The site on this bacterial winged helix-turn-helix transcriptional regulator poses a mixed chemical problem. Its helices present a long stretch of aliphatic and aromatic side chains, bordered by charged and polar groups, many of them acidic. A binder has to cover the greasy surface while accommodating those borders.

The target sequence is: MVENKSPALDSVFHALSDGTRRAILERVLTRPATVGQLAEPFQMSLAAVAKHVVVLESAQLVNRTRQGRHTLVTARPDELKPAVDLLQYYATFWKRNLDSLEEFLLANERAKEQETNHSRAKRKPKKKGEKEDERE

The starting design, a minibinder of two helices joined by a loop, is: SYAMLVTAIATVLEALSAIVEVAARRARRARRGSSDELIDRDTRELLRLISRYRSARRMVDYLSSQ

The predicted pose of the binder on its target:
Amino acid sequence: MVENKSPALDSVFHALSDGTRRAILERVLTRPATVGQLAEPFQMSLAAVAKHVVVLESAQLVNRTRQGRHTLVTARPDELKPAVDLLQYYATFWKRNLDSLEEFLLANERAKEQETNHSRAKRKPKKKGEKEDERE
Amino acid sequence: SYAMLVTAIATVLEALSAIVEVAARRARRARRGSSDELIDRDTRELLRLISRYRSARRMVDYLSSQ
Repeated sequence: MVENKSPALDSVFHALSDGTRRAILERVLTRPATVGQLAEPFQMSLAAVAKHVVVLESAQLVNRTRQGRHTLVTARPDELKPAVDLLQYYATFWKRNLDSLEEFLLANERAKEQETNHSRAKRKPKKKGEKEDERE
Repeated sequence: SYAMLVTAIATVLEALSAIVEVAARRARRARRGSSDELIDRDTRELLRLISRYRSARRMVDYLSSQ
């Protein structure tokens, strides 16, 4: 399906897949923050925040710099362009596939409606839906 | 803003992931002869997710052009 982009781009999508990491990134996009400044509002340990920041840094979405005894986290918003470009690169593929899926789903619903109306005109009354114990 | 763009990108990815998962689940249920109600729920969910993807995709396009 998706197979021709750099490992750095895979890192960006991985980094953005977690809601806490998105919230941290949004915060540092406003202005730089130390790891300690991030830990308080998220009610997280310094270690937990640092792990998230490492993932964001690996995706090149943030930089870490030492500032005395603190670690300052700064956003790098220019690294969103590869993610935007990837979404654009596959936009035609997804449009085609989702349009086809939607058409299939809607046609299937119309066929079931017509079949139900036809079957109701022909068949003896019987209960349906007694097979509802499907597991995923 | 970049914060809004981050959210839009994440929404596109989440919608696509959910579409794949629900479509696979619907296919399994259809193969197993599950009730029409379960398959119809998956159909409605897929249609909603497709709409969500399209809206988020438009938002990415708009925000990335700013």

Everything said here about binding, structures and outcomes alike, is computed rather than measured. Each trial applies substitutions to the binder that is best so far, the baseline.

## Trial 1: positions 16 and 46

The substitutions are Leu16 to Phe and Leu46 to Trp. Leu16, on the first helix, rests against target Trp94, and Leu46, on the second, against target Leu105. Predicted affinity falls sharply, and the binder can no longer be placed reliably. One or both rings may be too bulky for spaces that fit leucine.

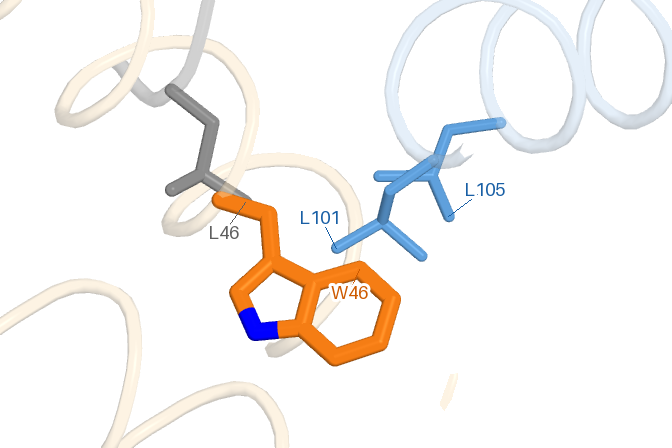
Leu46 to Trp near target Leu101 and Leu105, with the old side chain gray, the new one orange and target residues blue. These views use one predicted model apiece and draw its polar contacts as dashes; the text follows the consensus of the predictions, so the two can differ.

## Trial 2: positions 16 and 32

Next come Leu16 to Met, beside target Trp94, and Arg32 to Ser, where the arginine hydrogen-bonds to the backbone of target Arg135. The design scores level with the baseline. Methionine keeps the tryptophan contact, plausibly because it is flexible and close to leucine in size. Ser32 has no lasting partner, so that hydrogen bond seems dispensable.

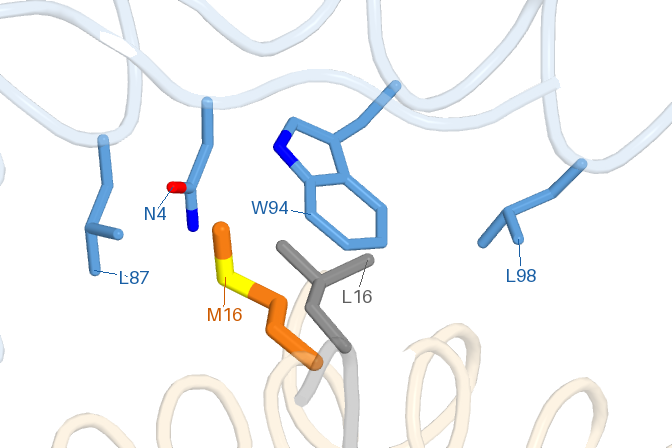
Leu16 to Met, with target Leu87, Trp94 and Leu98.

## Trial 3: positions 2 and 3

Tyr2 to Ser and Ala3 to Ser alter the start of the first helix, where Tyr2 lies against target Leu29, Pro77 and Leu80, and Ala3 against target Glu26. Predicted affinity hardly moves. Ser2 retains only Leu29, Ser3 just grazes Glu26, and binder Val6 loses target Arg22. The contacts do not explain why these losses cost so little.

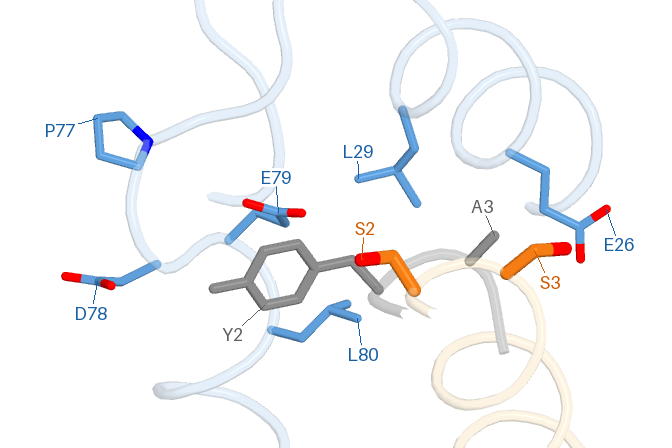
Tyr2 to Ser and Ala3 to Ser, with target Glu26, Leu29, Pro77 and Leu80.

## Trial 4: position 34

Ser34 to Glu changes a loop residue that brushes target Glu134. The calculation shows no preference. Glu34 makes no stable contact, and although binder Tyr2 and Val6 lose touch with target Leu29 and Arg22 respectively, the loop position appears to matter little.

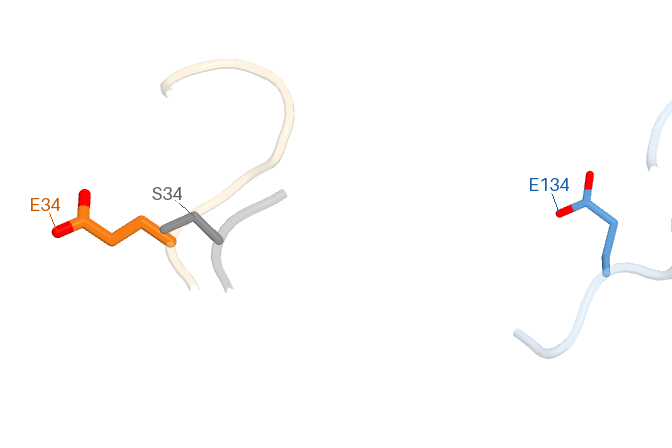
Ser34 to Glu, with target Glu134.

## Trial 5: positions 14 and 38

Glu14 to Thr replaces the salt-bridge partner of target Arg22, while Leu38 to Lys replaces a residue skimming target Glu132 and Glu134. The modelled interface is about as good as before. Thr14 only grazes target Leu16 and Arg22, Lys38 has no regular contact, and binder Ile9 gains target Leu80. The salt bridge apparently is not essential.

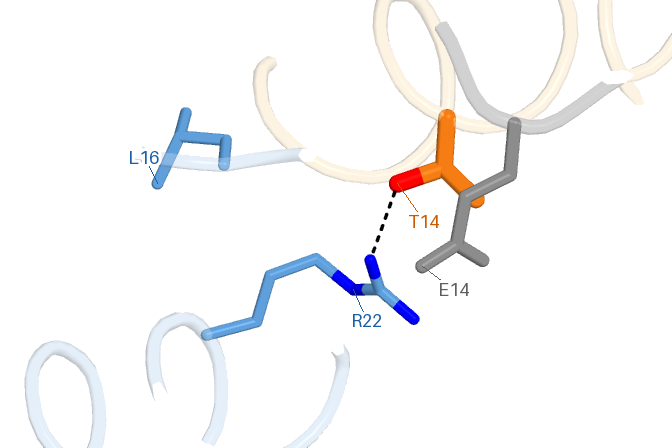
Glu14 to Thr, with target Leu16 and Arg22.

## Trial 6: position 7

Thr7 to Arg acts on the first helix, where threonine scarcely reaches target Glu26. Predicted affinity rises, and this becomes the baseline. Arg7 forms a salt bridge with Glu26, so the likely gain comes from a long, positive side chain reaching an acid at the border.

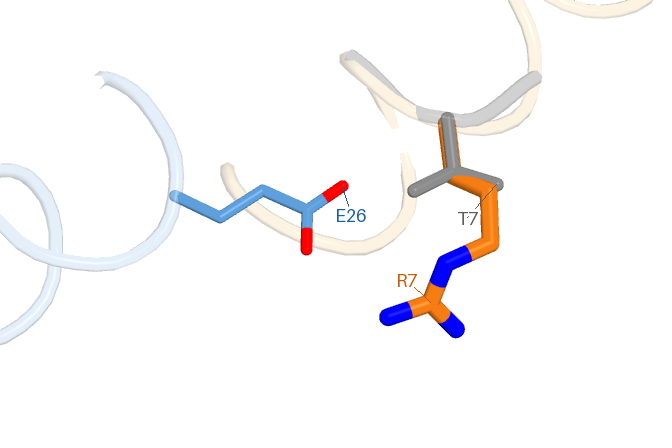
Thr7 to Arg, with target Glu26.

## Trial 7: position 34

Ser34 to Glu returns on the Arg7 baseline, where the serine has no persistent target contact. Predicted affinity is essentially unchanged. The glutamate finds no partner either.

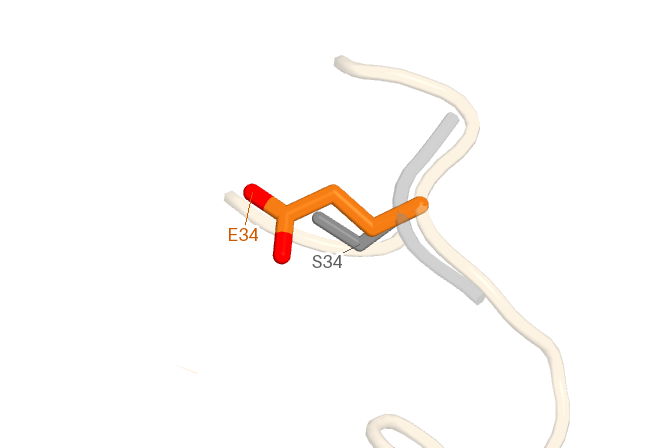
Ser34 to Glu, with no target residue close enough to draw.

## Trial 8: positions 14, 19 and 57

This trial combines Glu14 to Asn, Ile19 to Tyr and Arg57 to Leu. Glu14 pairs with target Arg22, Ile19 contacts target Leu98, and Arg57, on the second helix, lies along target Leu87 and hydrogen-bonds to Gln88. The design is strongly disfavored by the calculation, which finds no dependable binding arrangement. Crowding by Tyr19 is plausible, but the three effects cannot be separated.

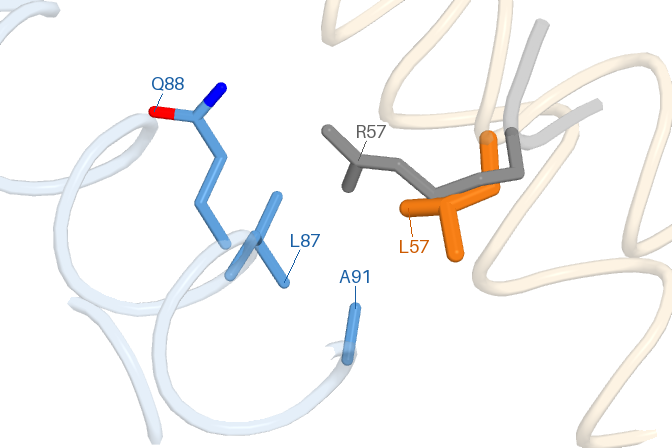
Arg57 to Leu, with target Leu87, Gln88 and Ala91.

## Trial 9: positions 50, 57 and 64

Ile50 to Trp, Arg57 to Leu and Ser64 to Phe all fall on the second helix. On the target, Ile50 meets Leu98, Leu101 and Glu102, Arg57 meets Leu87 and Gln88, and Ser64 meets Val84. The modelled interface deteriorates severely. Trp50 now touches target Ala91, Trp94, Lys95 and Leu98, Leu57 stays by Leu87 and Gln88, and Phe64 adds Leu80 and Lys81. The binder shifts, its Tyr2 and Val6 leaving target Leu80 and its Leu5 leaving Val84. The rings may make their new contacts by displacing the helices.

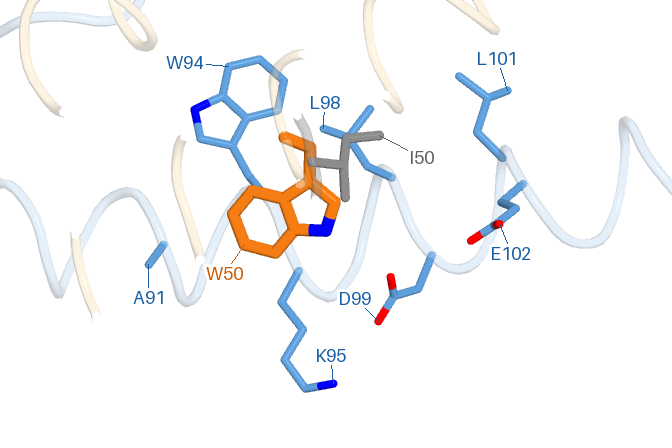
Ile50 to Trp, with target Ala91, Trp94, Lys95, Leu98, Leu101 and Glu102.

## Trial 10: positions 14, 46 and 54

Here the substitutions are Glu14 to Ala, Leu46 to Val and Arg54 to Tyr. Glu14 pairs with target Arg22, Leu46 contacts target Leu105, and Arg54 forms salt bridges with target Asp99 and Glu102. The result scores far below the baseline. Ala14 loses contact, Val46 touches Leu101 and Leu105, and Tyr54 offers only a hydrogen bond to Asp99. Leaving those acids without a countercharge is a likely cost, though not an isolated one.

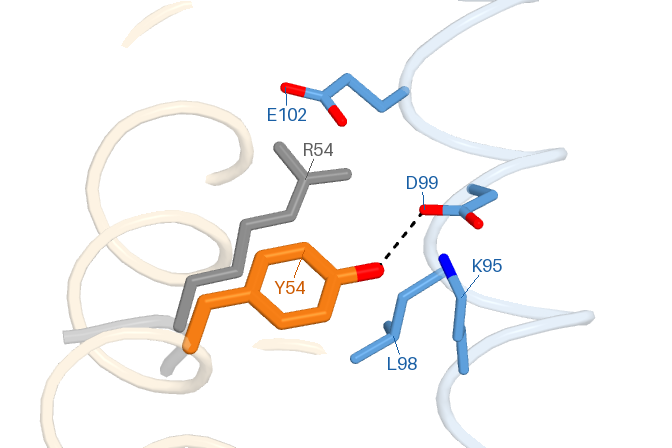
Arg54 to Tyr, with target Asp99 and Glu102.

## Trial 11: positions 13 and 20

Leu13 to Met and Val20 to Glu modify the first helix, where Leu13 sits against target Phe13 and Val20 grazes target Trp94. Predicted affinity falls. Met13 gives up Phe13 for glancing contacts with target Leu9 and Leu87, and Glu20 merely brushes target Met1. Elsewhere, binder Tyr53 gains target Trp94 while Ile50 loses target Leu98. Either the lost aromatic contact or a charge near the hydrophobic surface could be responsible.

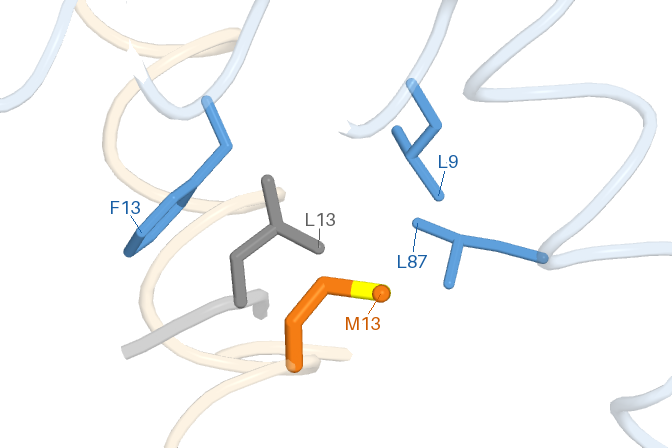
Leu13 to Met, with target Leu9, Phe13 and Leu87.

## Trial 12: positions 14 and 46

Glu14 to Phe and Leu46 to Ala replace the partners of target Arg22 and Leu105. The design scores far below the baseline. Phe14 makes no stable contact, Ala46 hardly reaches Leu105, and binder Ala10, Ile50 and Val60 lose packing too. Since threonine was tolerated at 14, the missing salt bridge alone is an unlikely cause. Shortening Leu46 is a reasonable suspect, though Phe14 may contribute.

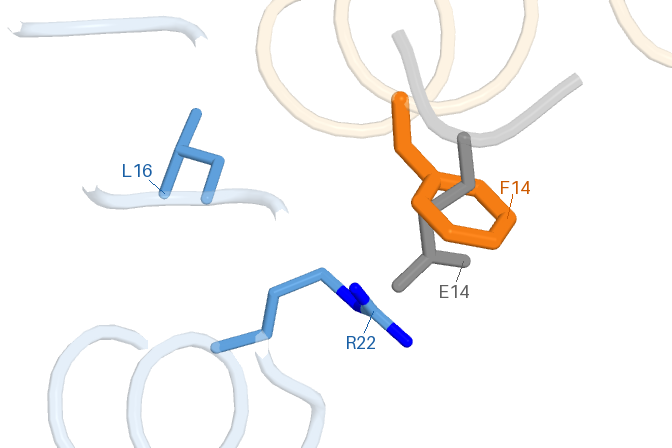
Glu14 to Phe, with target Leu16 and Arg22.

## Trial 13: positions 57 and 60

Arg57 to Met and Val60 to Ile sit a turn apart, Arg57 against target Leu87 and Gln88 and Val60 against target Val84. The modelled interface improves, and both substitutions enter the baseline. Met57 lies against Gln88, and Ile60 spans Val84 and Gln88. Binder Asp36 gains a salt bridge with target Lys112, while Ser64 loses Val84, among other shifts. Nonpolar packing may more than replace the arginine's hydrogen bond, although neither substitution can claim the credit alone. Leucine at 57 was tried only alongside other substitutions, so it cannot be fairly compared.

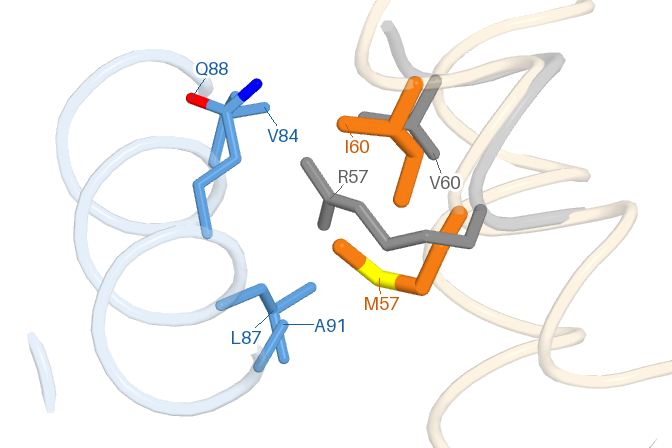
Arg57 to Met and Val60 to Ile, with target Val84, Leu87 and Gln88.

## Trial 14: positions 3, 34 and 61

This trial brings Ala3 to Val, Ser34 to Glu and Asp61 to Asn. Ala3 lightly touches target Glu26 and Leu29, Ser34 has no partner, and Asp61 hydrogen-bonds to target Gln88. The calculation favors the design, and all three carry forward. Val3 settles against Glu26 and Leu29, Asn61 keeps the hydrogen bond without a charge, and Glu34 remains free. Because Glu34 was neutral alone, the gain probably comes from position 3, position 61 or both.

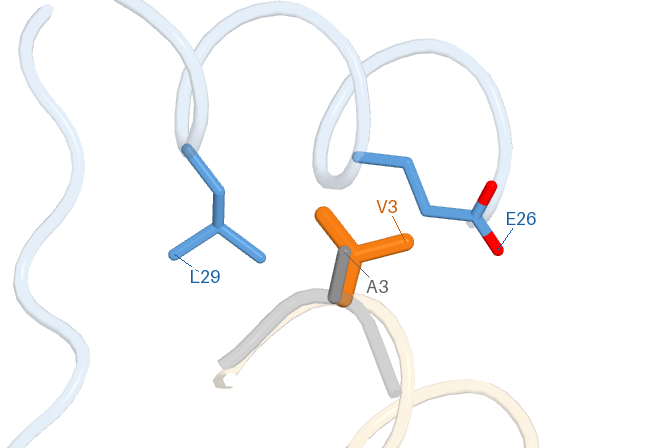
Ala3 to Val, with target Glu26 and Leu29.

## Trial 15: position 16

Leu16 to Met, next to target Trp94, is now tested alone. It scores about even with the baseline, which keeps leucine. Met16 holds Trp94, binder Ile19 and Met57 gain target Trp94 and Leu87 respectively, and Ile60 loses target Gln88. The two similarly sized side chains seem interchangeable here.

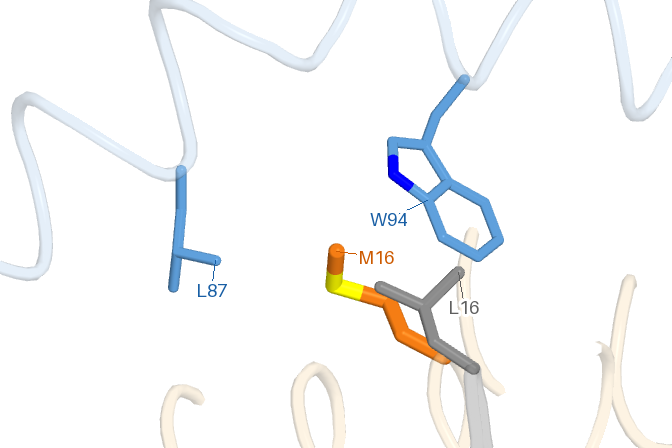
Leu16 to Met, with target Leu87 and Trp94.

## Trial 16: position 60

Ile60 to Pro replaces a residue lying against target Gln88. The modelled interface deteriorates, so isoleucine stays. Pro60 only skims target Val84 and Gln88. Proline has less reach and no backbone NH, so it probably both loses packing and disturbs the helix.

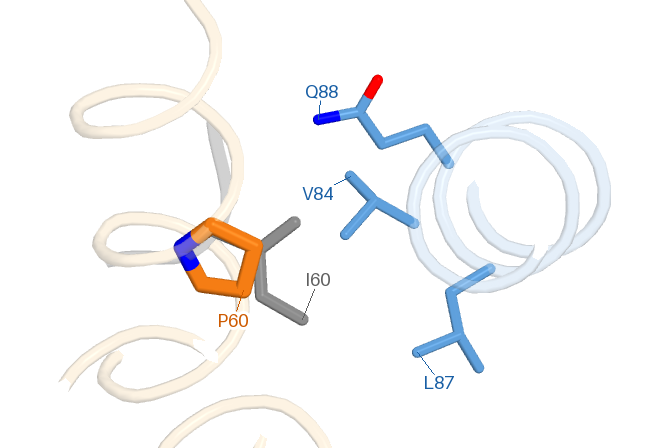
Ile60 to Pro, with target Val84, Leu87 and Gln88.

## What this target wants

The best design comes from trial 14 and carries Val3, Arg7, Glu34, Met57, Ile60 and Asn61. It scores far above the start, with a confidently predicted interface.

Its sequence is: SYVMLVRAIATVLEALSAIVEVAARRARRARRGESDELIDRDTRELLRLISRYRSAMRMINYLSSQ

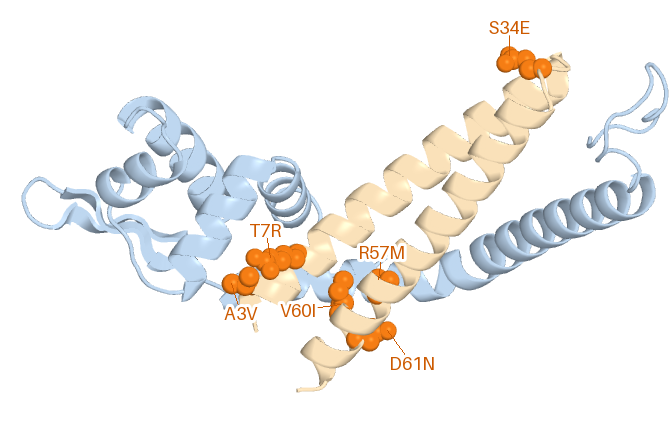
The final complex, with the target pale blue, the binder pale orange and side chains that differ from the start as orange spheres.

The predictions favor medium-sized aliphatic side chains along the hydrophobic stretch. On the binder's first helix, Leu5, Val6, Ile9 and Val12 cover the target surface around Leu80, Val84 and Leu87, while Leu13, Leu16 and Ile19 meet target Phe13, Trp94 and Leu98. On the second, Leu46, Leu47 and Ile50 cover target Leu101, Leu105 and Leu106. Several of these positions were never varied, so their importance is inferred from contacts.

At the borders, the calculation favors positive charge facing the target's acids: Arg7 against Glu26, the one gain traced to a single substitution, and probably Arg54 against Asp99 and Glu102. The favored designs also place Met57, Ile60 and Asn61 around target Gln88, and Val3 against target Leu29. Positions 2, 32, 34 and 38 appear tolerant, as does threonine at 14.

The predictions argue against proline at 60 and, less certainly because these came in combinations, against aromatic rings at 14, 16, 19, 46, 50, 54 or 64, shorter side chains at 46, and Met13 together with Glu20.